The surface the binder covers is a mostly greasy patch with a few polar and charged groups around it. It belongs to the target, a hydrogenase maturation protease from a Rhodospirillaceae bacterium, and the sequence shown may be only one domain of it. Enzymes of this family trim the large subunit of a hydrogenase as it matures. The binder is a minibinder of 64 residues that meets the target with two helices. Every structure and every outcome here is computed by a model that judges predicted interfaces; nothing is measured.

Target sequence: MTVLFLGVGNLQRADDGAGPALAERLAADQSFAKKGIEVQPHSGEGASLMPLWEGADRVVIVDAMKSGKPLGTICRFDAINDTLKPDVFRYSSHLFGLAEATELSRALGTLPKAMIIYGIEGEEFTFGAAMSAQVEAALAEVETAVRKEFADL

Starting binder sequence: SLRDELRRAIRRLKRFYAELGEMLENADDEDAEEIDEQLESVASSIAYLRRKRDAVDDDDDDDD

Predicted structure:
């Protein structure tokens, strides 16, 4: 049984650091290791995400998003049952990101058995800038939700 | 088609691989180590996508 938490983003880019920051917190929590939950940060590069989740039983992901919603808005996506819009979790102009990787895995039949993505609407993405207070507050709420996603283990 | 989507994804990764190679030529020792790690990761991703593309239809010609 493979159960995985991925904190997607870049710690050095303000609001884009939300996912990796949560991954650091959860990796330090012995209850996750005792439950056999693998916890890691990830850049969000789509092609390297796909082999990580292929064959997994449950994957939970936290990533910053830019979707036009108010800063700090939290969205929960059931990636098995929902189609993700490509631009919401954009990685770079040269490479594809989380949404595209999810849809490509869906087309290939390589999605995990269950996959939940928590998006946190960000606004500040400048290298070296601090995470906004609204994203920090949202991250605390997302942490509680993530722990609930794994409560049955 | 799914094969065409995979070919496009592979092409994007190959372009990025080439860009990393150019950056490596001008990198100091610390940056070079990081770039080498990225090159290995991108190469693995290309290999992964090629395997998926090849598995989509065993009757088609290999176009990579």
């Amino acid at each position: 049984m493979t159960v995985l938490f991925l904190g997607v983003g870049n710690l050095q880019r303000a609001d884009d650091g939300a996912g990796p920051a949560l991954a650091e917190r959860l990796a330090a929590d012995q209850s996750f290791a005792k439950k056999g939950i693998e916890v890691q940060p990830h850049s969000g590069e789509g092609a390297s995400l796909m082999p990580l989740w292929e064959g997994a039983d449950r994957v939970v992901i936290v990533d910053a998003m830019k979707s036009g919603k108010p800063l700090g808005t939290i969205c929960r996506f059931d990636a098995i049952n929902d189609t993700l819009k490509p631009d919401v979790f954009r990685y770079s102009s040269h490479l594809f990101g989380l949404a595209e990787a999810t849809e490509l895995s869906r087309a290939l039949g390589t999605l995990p058995k269950a996959m939940i993505i928590y998006g946190i609407e960000g606004e500040e993405f400048t290298f070296g800038a601090a995470m906004s207070a609204q994203v920090e507050a949202a991250l605390a709420e997302v942490e509680t939700a993530v722990r609930k996603e794994f409560a049955d283990l | 088609s799914l094969r065409d989507e995979l070919r496009r994804a592979i092409r994007r990764l190959k372009r990025f691989y080439a860009e990393l190679g150019e950056m490596l030529e001008n990198a100091d020792d610390e940056d070079a180590e990081e770039i080498d790690e990225q090159l290995e990761s991108v190469a693995s991703s290309i290999a992964y996508l090629r395997r998926k593309r090849d598995a989509v239809d065993d009757d088609d010609d290999d176009d990579d």

On the binder's first helix, Leu2 and Leu6 rest on the target's Leu108, with Ala107 and Leu104 alongside. Ala9 touches the target's Phe96. Arg12 hydrogen-bonds to the backbone of the target's His94 and Leu95 and lies against Leu95 and Phe96. Leu13 and Phe16 also meet Leu95. On the second helix, Ser45 and Leu49 sit against the target's Ala47 and Met50 respectively, Tyr48 covers Met50 and Pro51 and hydrogen-bonds to Glu54, and Lys52 forms a salt bridge with that same Glu54 while touching Leu108. This design is the first incumbent.

The first candidate carries leucine in place of Arg12, on the first helix. Relative to the incumbent, this mutation is predicted to weaken the association with the target. Arg12 had its backbone hydrogen bonds and two greasy neighbors; Leu12 keeps only the contact with the target's Leu95, and the binder's Leu13 loses its own contact there. Leucine cannot hydrogen-bond through its side chain, which probably accounts for part of the loss. The incumbent stays.

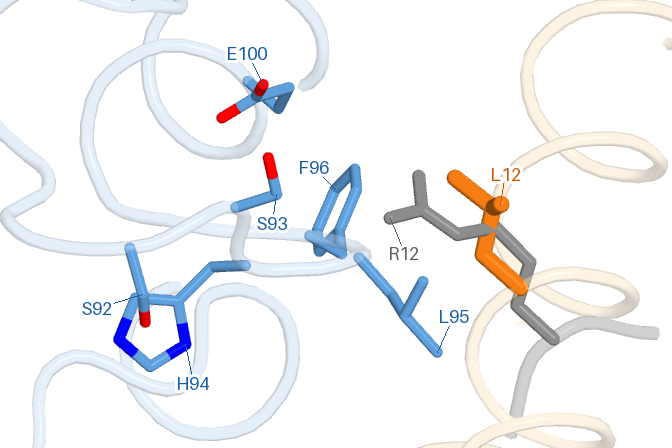
Leucine in place of Arg12, near the target's His94, Leu95, Phe96 and Glu100; the old side chain is gray, the new one orange and the target's residues blue. Throughout, dashed lines are the polar contacts of just the one model drawn; the text counts only contacts that most of the models share.

The next candidate combines arginine in place of Glu5, arginine in place of Leu13, aspartate in place of Tyr48 and phenylalanine in place of Lys52. The sequence containing all four is predicted to bind the target much more loosely. The model cannot place the new side chains reliably, so only the old contacts can guide us. Glu5 merely grazes the target's Leu104, but Leu13, Tyr48 and Lys52 all have real partners. A likely contributor is the charge put where Leu13 met the target's Ala47 and Leu95, though no single mutation can be blamed. The incumbent stays.

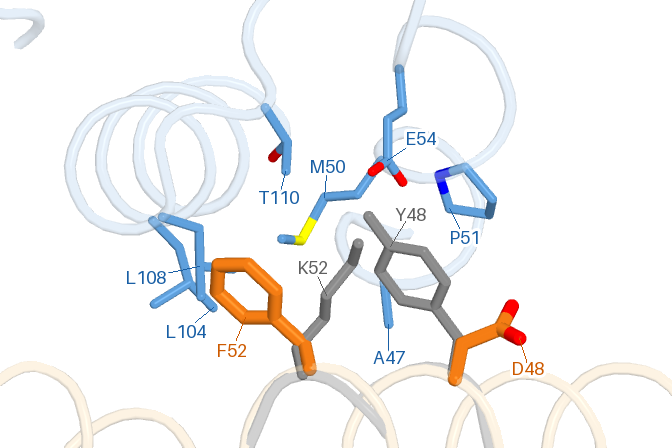
Aspartate in place of Tyr48 and phenylalanine in place of Lys52, laid onto the earlier design's pose, near the target's Met50, Pro51, Glu54 and Leu108.

Position 12 returns, now with methionine in place of Arg12. In this variant, recognition of the target is predicted to be poorer. Met12 still covers the target's Leu95 and Phe96, as the arginine did, but the hydrogen bonds to the backbone are gone. Leu13 again loses Leu95, while the binder's Ser45 gains a hydrogen bond to the backbone of the target's Ser48. Keeping the greasy contact is evidently not enough here, which suggests that the arginine's polar end matters. The incumbent stays.

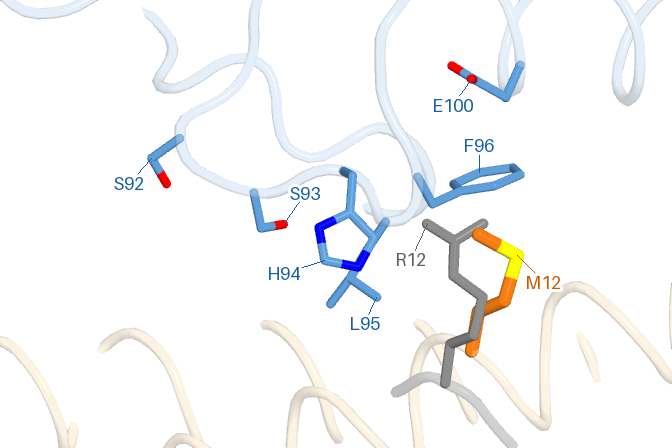
Methionine in place of Arg12, near the target's His94, Leu95, Phe96 and Glu100.

Another candidate has valine in place of Leu2, asparagine in place of Leu6, lysine in place of Phe16 and arginine in place of Lys52. Forecast for this binder: likely far looser than the incumbent. No dependable placement emerges for the new residues. Leu2, Leu6 and Phe16 all had greasy partners on the target, and polar asparagine and charged lysine are poor replacements in such company, a plausible but unisolated reason. Arginine keeps the positive charge opposite the target's Glu54, so its share is especially unclear. The incumbent stays.

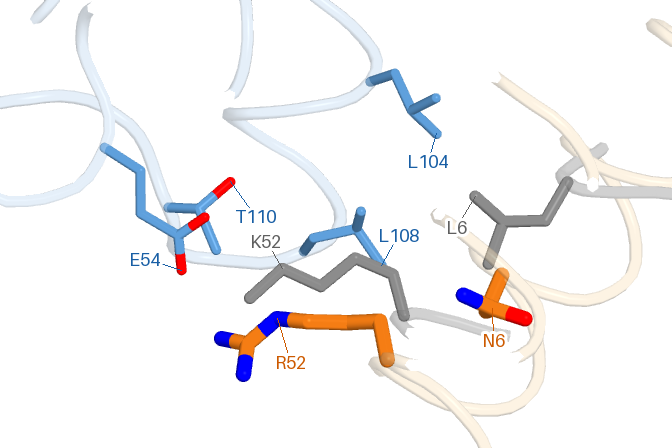
Arginine in place of Lys52 and asparagine in place of Leu6, near the target's Glu54, Leu104 and Leu108.

Now valine replaces Leu2 once more, with glutamine in place of Ser41, histidine in place of Ser45 and histidine in place of Lys52. Per the model, binding moves sharply downward relative to the incumbent. The new side chains again have no reliable positions. Ser41 had no steady contact to lose, whereas Ser45 lay against the target's Ala47 and Lys52 paired with Glu54. Histidine is mostly uncharged at neutral pH, so a weaker pairing with Glu54 may be part of the story. The incumbent stays.

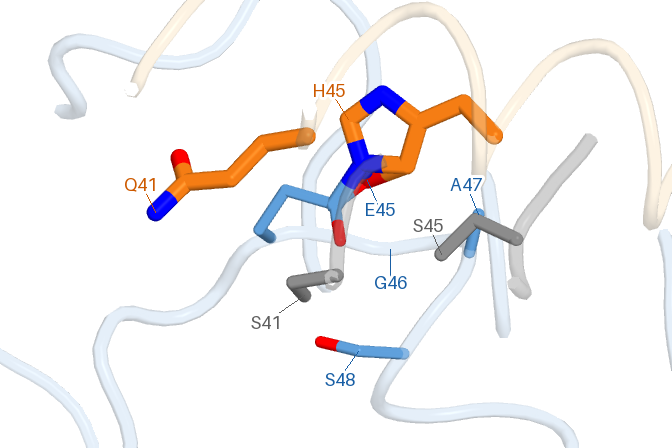
Histidine in place of Ser45 and glutamine in place of Ser41, near the target's Glu45, Ala47 and Ser48.

The following candidate brings aspartate in place of Glu5, glutamate in place of Arg12, arginine in place of Leu13 and phenylalanine in place of Tyr48. The model says that together they severely weaken the interface with the target. How the new residues sit is uncertain. Phenylalanine keeps the aromatic ring of Tyr48 but has no hydroxyl, so it cannot hydrogen-bond to the target's Glu54; that may contribute, alongside the charge changes at 12 and 13. The incumbent stays.

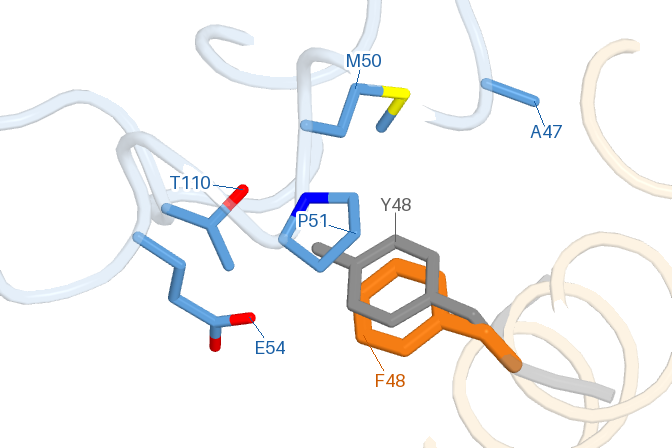
Phenylalanine in place of Tyr48, laid onto the earlier design's pose, near the target's Met50, Pro51 and Glu54.

Next come leucine in place of Phe16, lysine in place of Glu19, glycine in place of Ser41 and glutamate in place of Tyr48. Relative to the incumbent, this set is predicted to weaken the association with the target by a wide margin. Glu19 only brushes the target's His94 and Ser41 touches nothing steadily, so the contacts at 16 and 48 look like the more serious stakes. A glutamate at 48 would bring negative charge towards the target's Glu54, a likely handicap, though the model gives no firm pose. The incumbent stays.

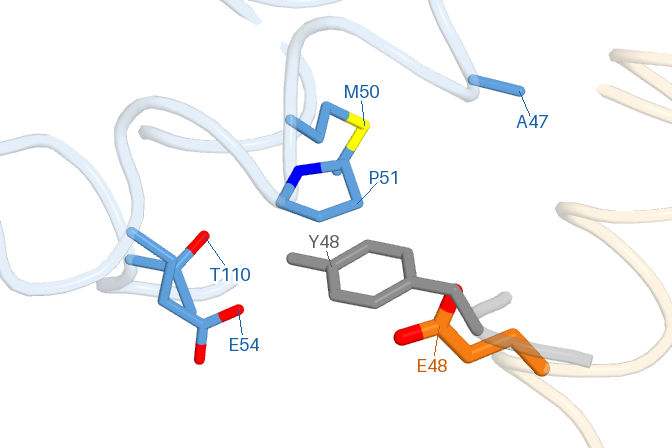
Glutamate in place of Tyr48, near the target's Met50, Pro51 and Glu54.

This candidate has tyrosine in place of Leu6, serine in place of Leu13, aspartate in place of Glu19 and aspartate in place of Tyr48. The sequence containing them is predicted to bind the target far more loosely. With no trustworthy pose, the new contacts stay unknown. Serine is small and polar, so it probably serves poorly where Leu13 met Ala47 and Leu95 of the target, but the other mutations may matter as much. The incumbent stays.

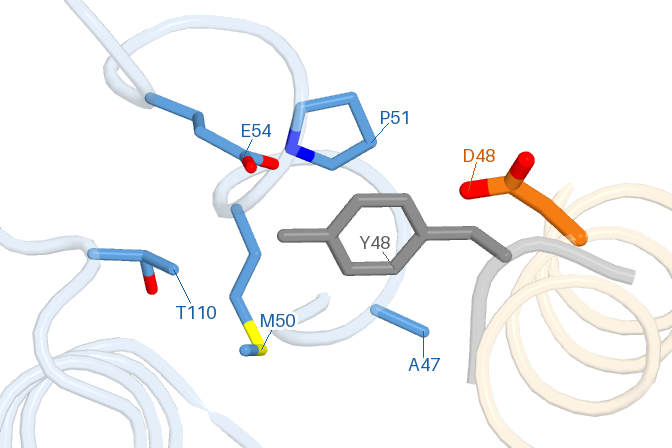
Aspartate in place of Tyr48, near the target's Met50, Pro51 and Glu54.

Here valine stands in place of Ala9, glycine in place of Glu30, aspartate in place of Ser41 and glycine in place of Ser45. In this variant, recognition of the target is predicted to be better. Val9 still meets the target's Phe96, and Gly30, like the glutamate before it, touches nothing steadily. Asp41 gains a hydrogen bond to the target's Ser43 and a contact with Glu45, while Gly45 only skims its neighbors. The unmutated Glu34 now hydrogen-bonds to the target's Asn10 and pairs with Arg13. Arg12 gives up its contacts with Leu95 and Phe96 and its bond to the backbone of His94. The new polar contacts may outweigh those losses, but the four mutations came together and none earns the credit alone. This candidate becomes the incumbent.

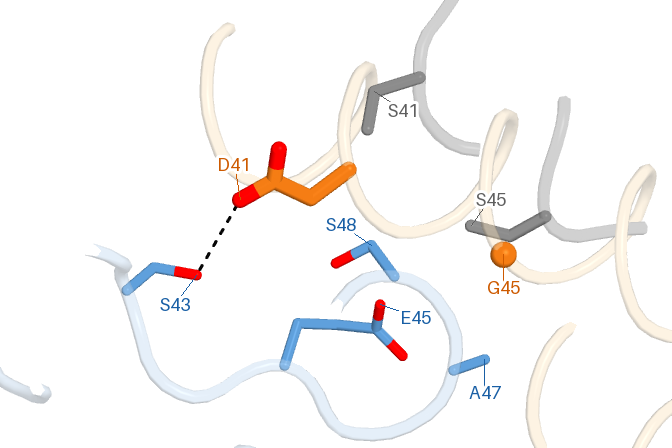
Glycine in place of Ser45 and aspartate in place of Ser41, near the target's Ser43, Glu45, Ala47 and Ser48.

On this new background, serine replaces Glu5, methionine Leu6, glutamate Asp41 and aspartate Leu49. Forecast: likely a much looser binder than the incumbent. The poses are not dependable. Leu49 now lies against both Ala47 and Met50 of the target, and a charged aspartate is a poor match for that greasy pair, which may explain some of the drop. The incumbent stays.

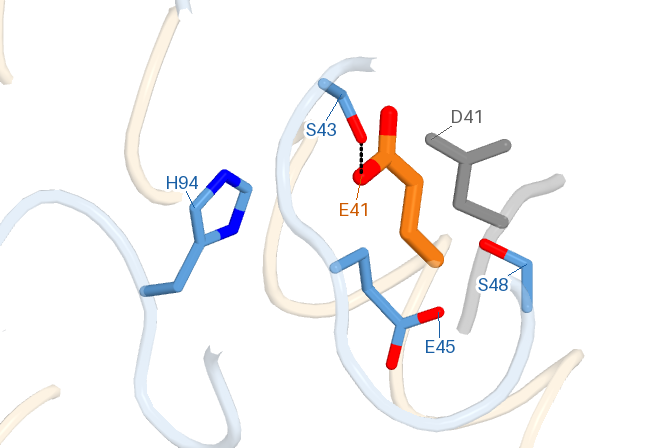
Glutamate in place of Asp41, near the target's Ser43, Glu45, Ser48 and His94.

A further candidate has phenylalanine in place of Leu6, serine in place of Gly45, methionine in place of Leu49 and methionine in place of Lys52. Per the model, binding moves steeply downward relative to the incumbent. Again no placement can be trusted. Three of the four new side chains are greasy, so greasiness alone does not satisfy this surface. Methionine at 52 has no charge to pair with the target's Glu54, one probable cost among several. The incumbent stays.

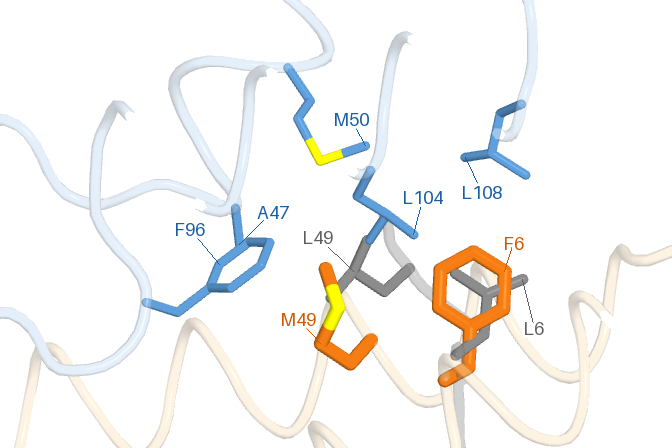
Methionine in place of Leu49 and phenylalanine in place of Leu6, near the target's Ala47, Met50, Leu104 and Leu108.

A single mutation follows on the second helix: isoleucine in place of Asp31. The model says it strengthens the interface with the target. Asp31 had no steady partner; Ile31 settles against the target's Phe127. Glu34 also reaches Phe127 and lies closer along Arg13, and Glu5 now touches Leu104. A greasy side chain suits an aromatic neighbor better than a charged one does, which is the likeliest reason. This candidate becomes the incumbent.

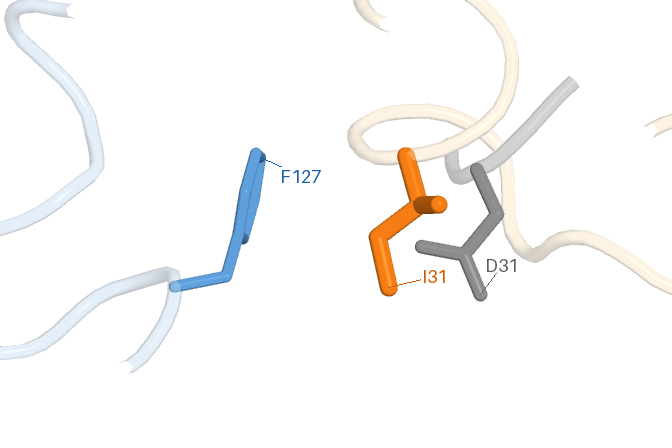
Isoleucine in place of Asp31, near the target's Phe127.

Next, tyrosine replaces Val9, methionine Arg12, lysine Glu34 and lysine Gly45. Relative to the incumbent, the set is predicted to weaken the association with the target greatly. This time the pose is clear. Tyr9 covers the target's Phe96 and Leu104, and Lys45 forms a salt bridge with the target's Glu45. Against that, Met12 keeps Leu95 but loses a backbone hydrogen bond there and a salt bridge with Glu100, and Lys34 has no steady contact where Glu34 had Asn10, Arg13 and Phe127. The lost charge pairs probably outweigh the gains. The incumbent stays.

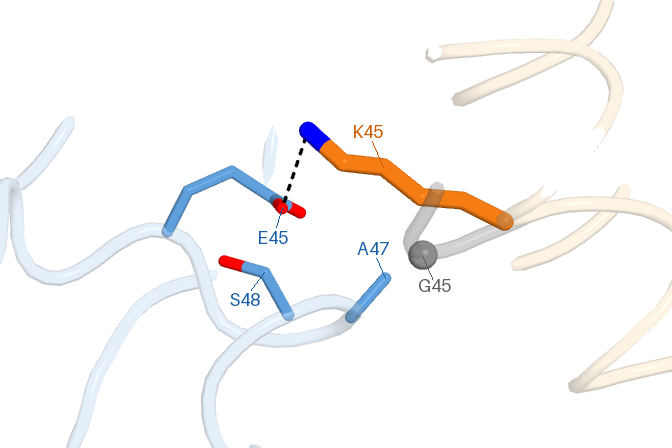
Lysine in place of Gly45, near the target's Glu45, Ala47 and Ser48.

One of those mutations now stands alone: lysine in place of Glu34. The sequence containing it is predicted to bind the target much more loosely. All of Glu34's contacts vanish, and with them the binder's Gln38 loses His94 and Asp41 loses Ser43 and Glu45. Lysine and the target's Arg13 are both positive, so repulsion likely replaces attraction. This single change is enough for a large predicted loss. The incumbent stays.

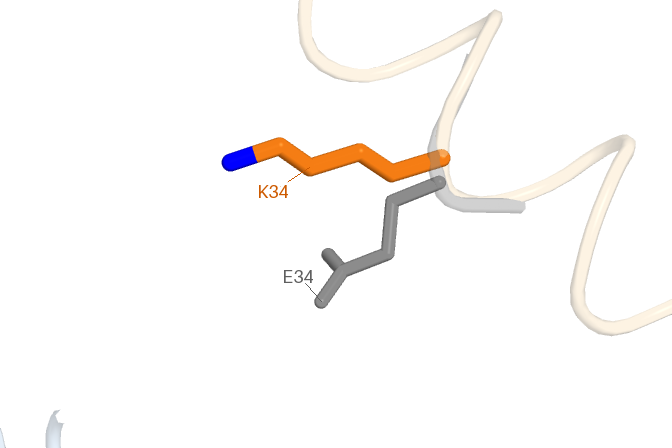
Lysine in place of Glu34, with the old binder laid onto the new pose and no target residue close enough to be drawn.

Then come glutamate in place of Ile31, glutamate in place of Asp41, arginine in place of Leu49 and tyrosine in place of Lys52. In this variant, recognition of the target is predicted to be far poorer. The new poses are unreliable. Glutamate at 31 puts charge back where isoleucine met the target's Phe127, a probable contributor, but the effects cannot be separated. The incumbent stays.

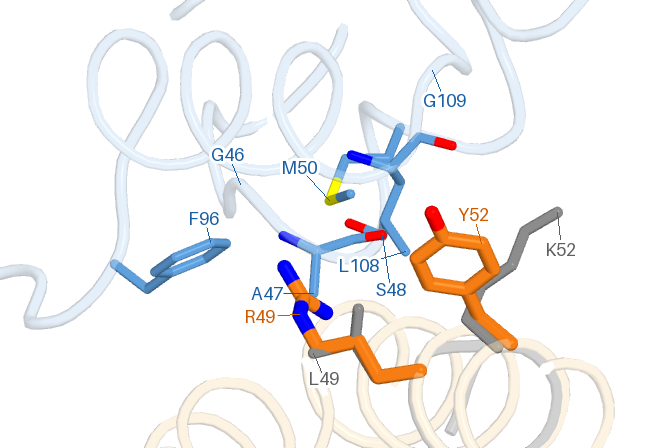
Arginine in place of Leu49 and tyrosine in place of Lys52, laid onto the earlier design's pose, near the target's Ala47, Met50 and Leu108.

The last candidate has leucine in place of Glu5, tyrosine in place of Glu34, tyrosine in place of Asp41 and glutamine in place of Tyr48. Forecast: likely a far looser binder than the incumbent. No firm pose is available. Tyrosine at 34 is neutral and cannot form the salt bridge with the target's Arg13, which fits the damage lysine did there, though three other mutations share the result. The incumbent stays.

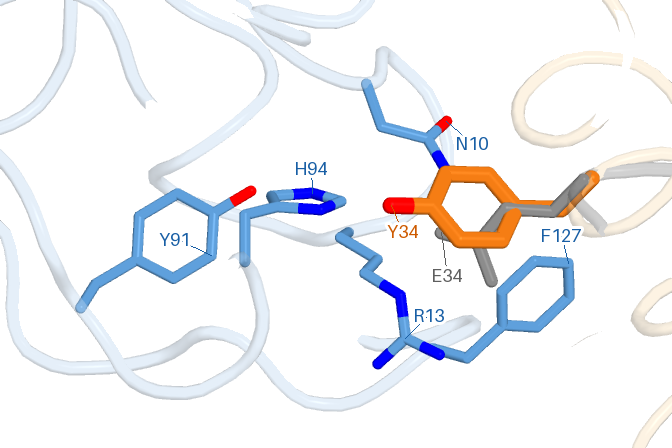
Tyrosine in place of Glu34, laid onto the earlier design's pose, near the target's Asn10, Arg13, His94 and Phe127.

The overall best is therefore the design that added isoleucine at 31 to the earlier set of valine at 9, glycine at 30, aspartate at 41 and glycine at 45. It is predicted to bind far better than the starting design.

Final binder sequence: SLRDELRRVIRRLKRFYAELGEMLENADDGIAEEIDEQLEDVASGIAYLRRKRDAVDDDDDDDD

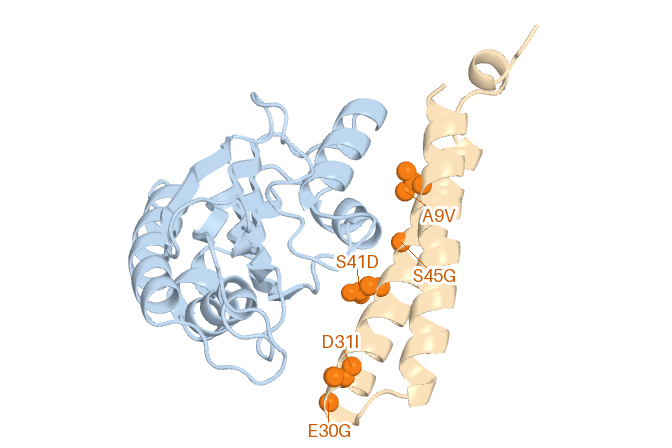
The whole final complex, with the target pale blue, the binder pale orange and the side chains that differ from the start shown as orange spheres.

What, then, does this target want from a binder? The predictions favor greasy side chains at 2, 6, 9, 16, 31 and 49, facing the target's Leu104, Leu108, Phe96, Leu95, Phe127 and Met50. The evidence is firmest at 31, where isoleucine was tested alone. At 2, 6, 16 and 49, every replacement fell within a heavily losing group, so leucine and phenylalanine are the safer choices there, not proven necessities.

Charge matters at particular places. Position 34 favors glutamate, which pairs with the target's Arg13; lysine alone is predicted to be very costly. Position 12 favors arginine, since leucine and methionine each lose when tested singly. Lysine at 52 and tyrosine at 48 both engage the target's Glu54, and no group that replaced either one held its ground, though none isolates them. Aspartate at 41 and glycine at 45 arrived in a winning group, so their own shares remain open.

Avoid, above all, positive charge near Arg13, and be wary of charge against the greasy patch. Be wary, too, of judging by one new contact: the lysine at 45 gained a salt bridge, yet its candidate still fell far behind.